# Recognizing a strand edge on a DUF3892 protein

The surface covered by this 81-residue minibinder ran along a strand edge of its target, a DUF3892 domain-containing protein from Pseudomonadota, and spread over a hydrophobic patch, a helix face and a polar loop.

Target sequence: MAHPDFYVSAVKYNSDSSHIAKLRVHVVDQITGRFKSDTYRDLTRPEVIEMIEGKKTFITIVKKTDGGWGRGANLEITSVKTDYLKTVRDESTKDNLENLPTF

Starting binder: DPLKLVRKKKIEIDGNTYTASMYARKGKRPTLVQVEGPKASKKTAEKIKKSASKILNKSRFLVLPQFDDDGNFQATFDPLN

Modelled complex:
Amino acid sequence: MAHPDFYVSAVKYNSDSSHIAKLRVHVVDQITGRFKSDTYRDLTRPEVIEMIEGKKTFITIVKKTDGGWGRGANLEITSVKTDYLKTVRDESTKDNLENLPTF
Amino acid sequence: DPLKLVRKKKIEIDGNTYTASMYARKGKRPTLVQVEGPKASKKTAEKIKKSASKILNKSRFLVLPQFDDDGNFQATFDPLN
Repeated sequence: MAHPDFYVSAVKYNSDSSHIAKLRVHVVDQITGRFKSDTYRDLTRPEVIEMIEGKKTFITIVKKTDGGWGRGANLEITSVKTDYLKTVRDESTKDNLENLPTF
Repeated sequence: DPLKLVRKKKIEIDGNTYTASMYARKGKRPTLVQVEGPKASKKTAEKIKKSASKILNKSRFLVLPQFDDDGNFQATFDPLN
């Protein structure tokens, strides 16, 4: 089954902070892949982060000018290890971790 | 104080031009970056993430991807650390 758990249709930013404050999400029917555009929850940033860490999936959507919905892409939590250049030193611990195969 | 656009920077990646819009509160360094441009392959998307990481001096992000009606790409990089 390839349907996400939620579609995200809107985002609210904090007026006094640098972060996403809330995300408007719609539950996706896991059998049909459909959602109801008039039925949603506004989840906080911490709630969404915790849900992504708990393996829930979110895909952004946008209302098209023809009245349909266009699919975006997954929200993700990502790390940028190769650009973490605080040291070019070959710290033995870090080198050991980076020599391990990844899957 | 509201988050304001303080700088735009063009980034050339894999033959495409991307625009990084840097947002900050008054008197502070940028805390959020939006990158927009043509649709990116997986390889190009990793380079975009590296550019956002370098701009913000952060290593972990919540990424919110968006597309407009014309298929133009925008991603918001919201640091977690």

Every structure here was modelled, and every verdict on binding was a prediction drawn from those models, not a measurement.

Binder residues S59, F61 and V63 paired backbone to backbone with target V80, T78 and E76. Binder L64 lay against target V11, I20 and L75, while binder D78 formed a salt bridge with target R45. Each trial began from the best design so far and was judged against it, and only improvements were carried forward.

## The polar loop and the central strands

In the first trial, predicted affinity was about maintained with R25F. On binder strand 2, the arginine had hydrogen-bonded to the backbone of target D16; phenylalanine instead lay along target N14 through S18. Broader packing may have offset the lost bond, and the swap was not kept.

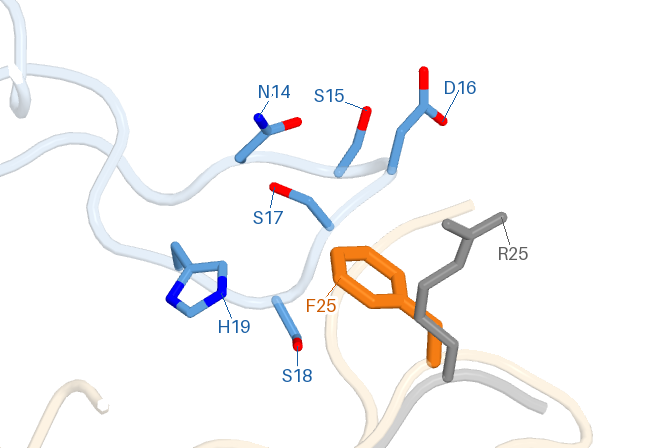
R25F beside target N14 through H19, with the old side chain gray, the new one orange and target residues blue. Dashes in these pictures mark polar contacts in a single prediction; the discussion ignores those that don't recur across predictions.

Applied together, L62V and D78I were predicted to be highly detrimental to binding. Binder L62 had only grazed the target, whereas D78 had bonded to target R45 and the I20 backbone, which an isoleucine side chain cannot do. The variant could not be placed reliably, and neither swap could be blamed alone.

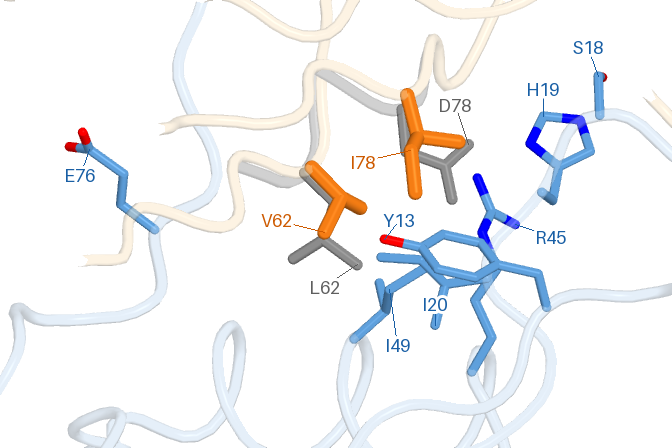
L62V and D78I laid onto the earlier pose, near target I20, R45 and I49.

The L64F and P79V variant, built next, was predicted to be much the weaker binder. No dependable pose emerged. Phenylalanine may have crowded the hydrophobic patch, or losing the proline may have loosened the binder backbone where it bonded to target R45.

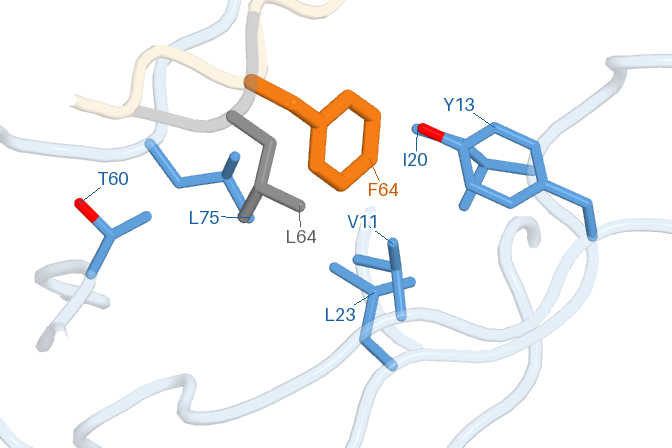
L64F among target V11, I20, L23 and L75.

With F67S and L80I, predicted affinity decreased. Binder F67 had rested on target G72, but serine found no steady partner; isoleucine preserved the leucine's contacts with target I49 and I77. The binder shifted, gaining a bond from its P79 backbone to target H19 and losing that from its K49 to target T78.

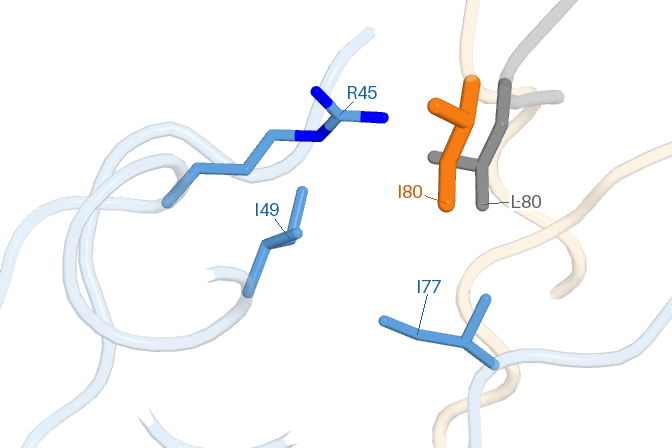
L80I beside target R45, I49 and I77.

On its own, D78V was predicted to be detrimental, and its placement was uncertain. Valine could neither pair with the charge of target R45 nor accept a side-chain hydrogen bond from the target's I20 backbone, suggesting that the aspartate's polar contacts mattered.

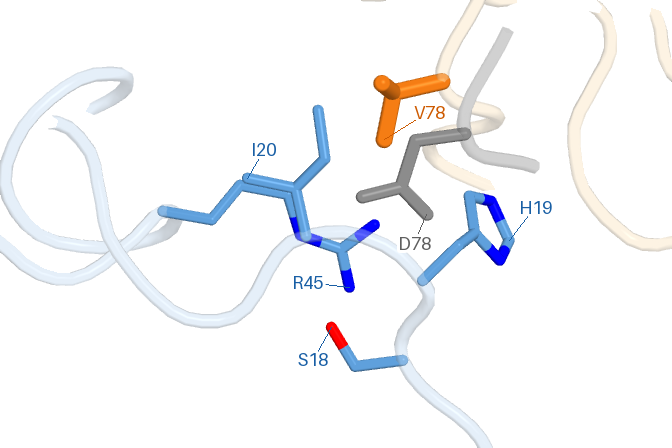
D78V near target H19, I20 and R45.

## The paired strand and its flanks

The P65T variant was modelled as a stronger binder than its parent and became the best design so far. Unlike proline, threonine has a backbone NH, and a new backbone hydrogen bond joined it to target A73 while the bond to target T60 remained. Longer strand pairing plausibly explained the gain, although the pose also moved, bringing binder K8 to target D95.

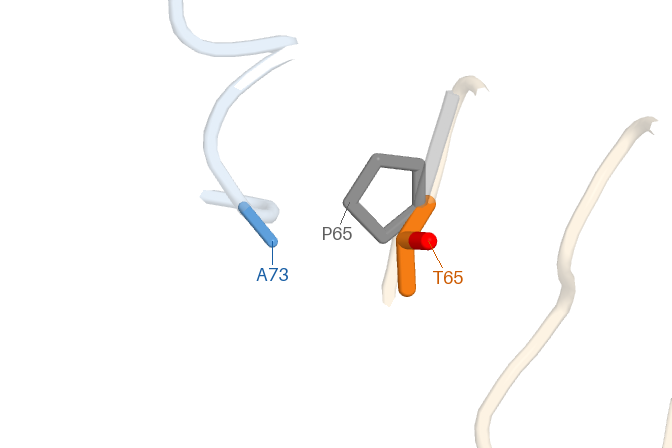
P65T beside target A73.

Predicted affinity fell sharply with K49L and L62A, and no trustworthy pose was found. Binder K49, on the helix, had hydrogen-bonded to target T78, a role leucine could not fill. Alanine also shortened a side chain lying loosely near target I52 and I77. Either loss could have mattered.

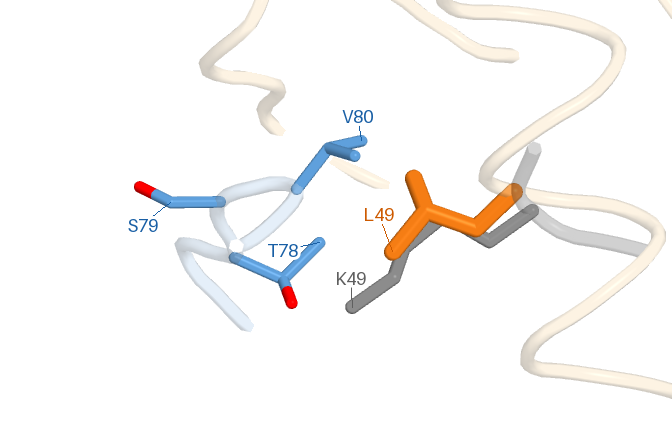
K49L near target T78, S79 and V80.

Together, L3F and D69E were predicted to be beneficial, and both were kept. Binder position 3 went from touching target Y13 and S18 to touching S15 and S18. The longer glutamate retained the aspartate's hydrogen bond to target T65, added one to that residue's backbone and reached target K64. The pose shifted and binder K8 lost its contacts, so the credit could not be divided.

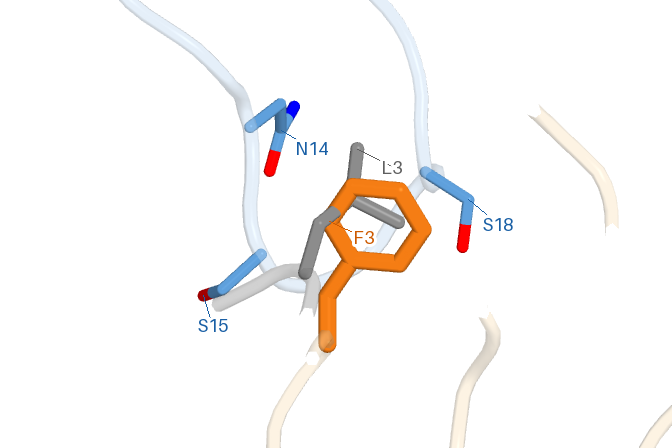
L3F beside target N14, S15 and S18.

The Q34K variant, built from this design, was predicted to be neither stronger nor weaker and was set aside. On binder strand 3, lysine turned a glancing contact with target Y13 into a hydrogen bond, perhaps too little to repay the cost of ordering a flexible side chain.

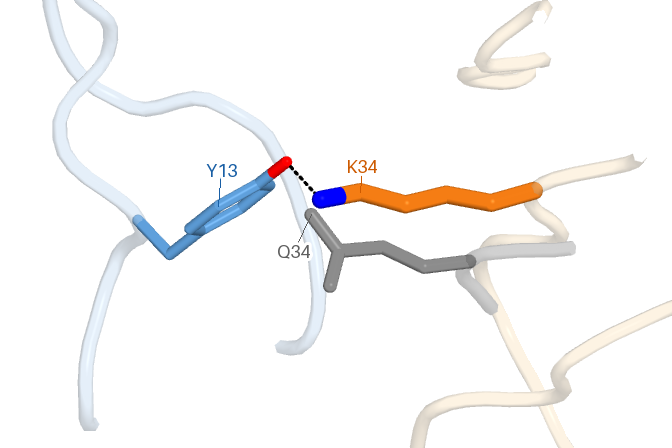
Q34K beside target Y13.

The predicted affinity of the F61L and D78E variant decreased greatly. Leucine preserved the backbone pairing with target T78. Glutamate kept the salt bridge to target R45 but lost the aspartate's hydrogen bonds to target H19 and I20, and the shifted binder gave up contacts from its T31 and L32 to target S18 and Y13.

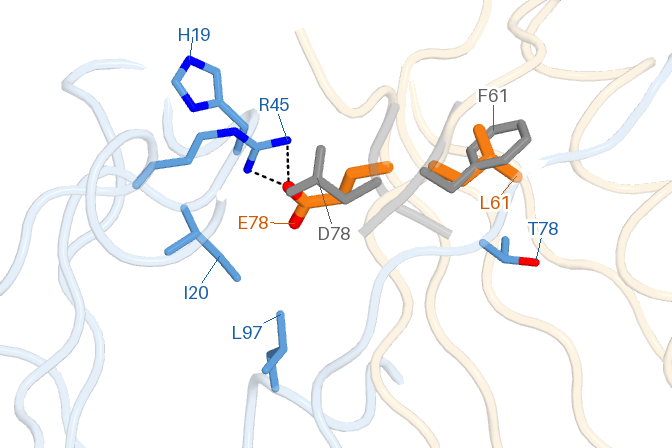
D78E and F61L with target H19, I20, R45 and T78.

The combination of L32P, L64I and E69Y was predicted to be detrimental. Proline still touched target Y13, but isoleucine reached only target L75, where leucine had also met I20 and T60. Tyrosine lay against target T65 without the glutamate's hydrogen bonds. A new salt bridge from binder R29 to target D16 apparently did not compensate.

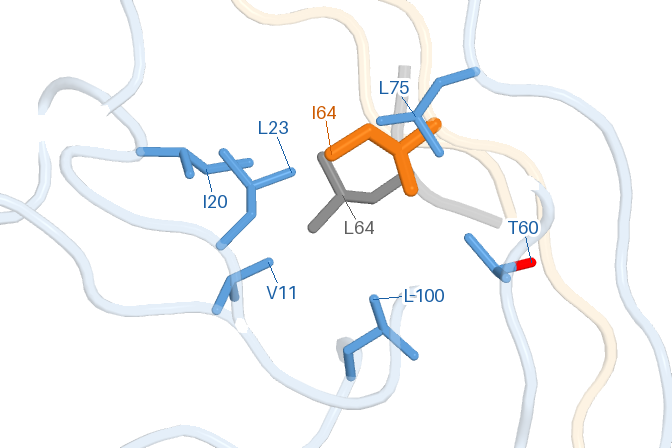
L64I among target I20, T60 and L75.

The R25T, T31S and Q66T variant was computed to be the stronger binder and became the best design so far. Binder position 25 largely withdrew from target D16, S31 preserved the hydrogen bonds to target S18, and T66 touched target T60 as well as V62. Threonine's preference for strands may have helped, but the pose moved and no swap was tested alone.

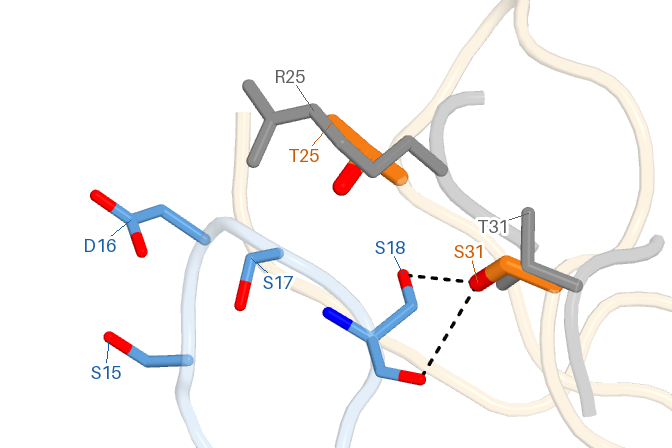
R25T and T31S beside target S15 through S18.

## The salt bridge and the binder's outer strand

With V63I and D78E, predicted affinity decreased. Isoleucine maintained the pairing with target E76 and added contact with target T78. Glutamate still reached target R45 but no longer hydrogen-bonded to target H19, and binder F3, L32 and Q34 all lost their contacts with target Y13.

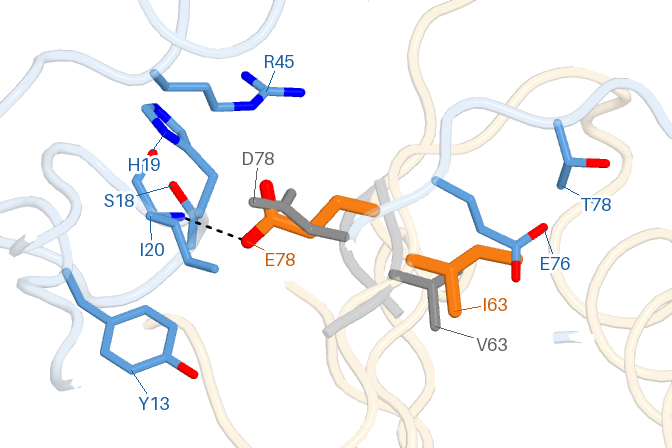
D78E and V63I with target Y13, H19, R45 and E76.

Paired with L80I, D78E was predicted to be severely detrimental. Isoleucine again covered target I49 and I77, but the bond to target H19 and the same contacts with target Y13 disappeared. The recurrence suggested that glutamate's extra methylene displaced the binder's sheet, although D78E was never tried alone.

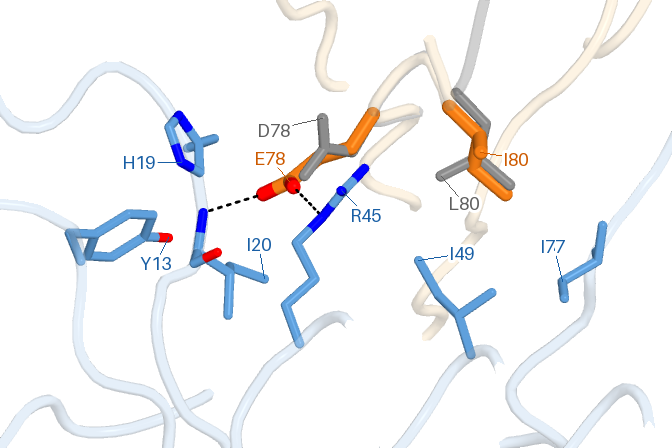
D78E and L80I with target H19, R45, I49 and I77.

The R7P variant was expected to bind about as well as the best design so far and was not kept. Neither residue, on binder strand 1, held a steady target contact. The pose adjusted, with binder S31 gaining and F3 losing packing against target S18.

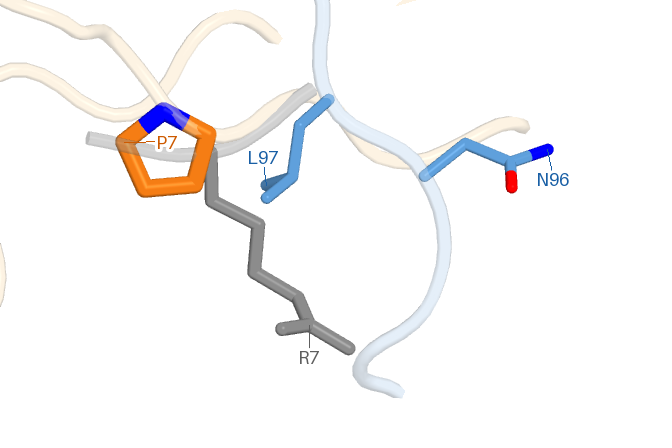
R7P with target N96 and L97.

## Side chains along the paired strand

Predicted affinity dropped steeply with F3L and T66I, leaving no reliable pose. Binder F3 had lain against target Y13 and S18, and T66 against target T60 and V62. Earlier designs had docked with leucine at position 3, which cast suspicion on T66I, but the contacts did not explain so large a loss.

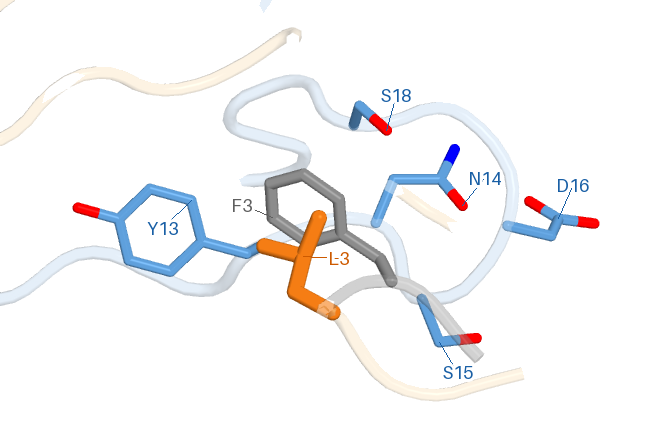
F3L laid onto the earlier pose, near target Y13, S15 and S18.

Applied alone, F61W was predicted to be detrimental. Tryptophan kept the backbone pairing with target T78 and added packing there, but binder K49 lost its bond to the backbone of target S79. That bond had also vanished in the variant containing F61L, hinting that phenylalanine helped position the lysine.

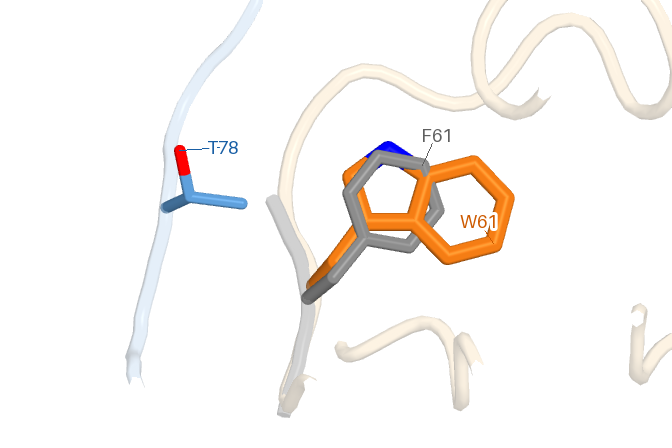
F61W beside target T78.

The L62K and V63G variant was modelled as a far weaker binder than its parent, with no credible pose. Lysine may have brought a charge too near target I52 and I77, and flexible glycine may have destabilized the strand where valine had paired with target E76.

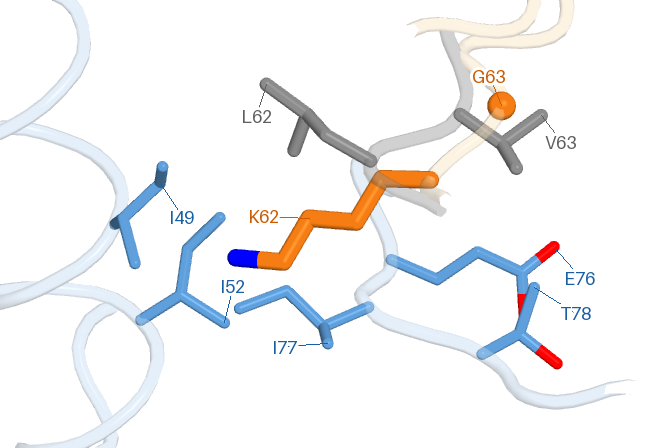
L62K and V63G laid onto the earlier pose, near target I52, E76 and I77.

## The interface as a whole

The best design overall carried L3F, R25T, T31S, P65T, Q66T and D69E. It was predicted to bind far better than the starting design, through a confidently modelled interface.

Final binder: DPFKLVRKKKIEIDGNTYTASMYATKGKRPSLVQVEGPKASKKTAEKIKKSASKILNKSRFLVLTTFDEDGNFQATFDPLN

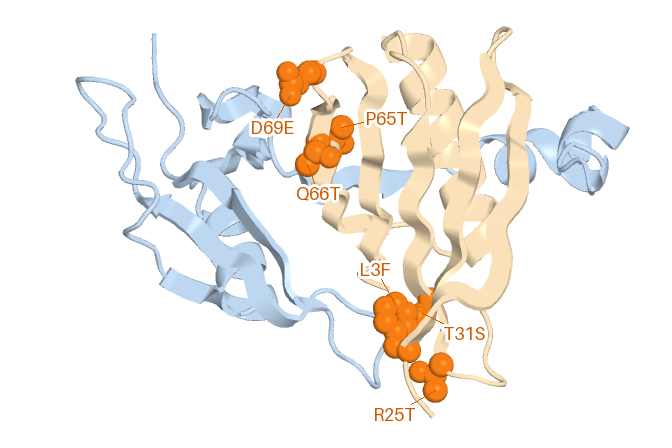
The final complex, with the target pale blue, the binder pale orange and side chains differing from the start as orange spheres.

The predictions favored a binder strand paired with the target's edge through positions 59, 61, 63 and 65, with a free backbone NH at 65. Along it, they favored phenylalanine at 61 and, on evidence from combined swaps, leucine at 62 and 64, valine at 63, threonine at 66 and phenylalanine at 67.

Around that strand, the preferred binder offered aspartate at 78 to target H19, I20 and R45, lysine at 49 to target T78, and glutamate at 69 to target T65. Its L80 covered target I49 and I77, while its F3, L32 and Q34 gathered around target Y13.

The predictions disfavored variants with a hydrophobic residue or a longer acid at binder position 78, tryptophan at 61, or replacements for the central leucines. Added contact alone did not ensure better predicted binding, particularly when existing hydrogen bonds were lost.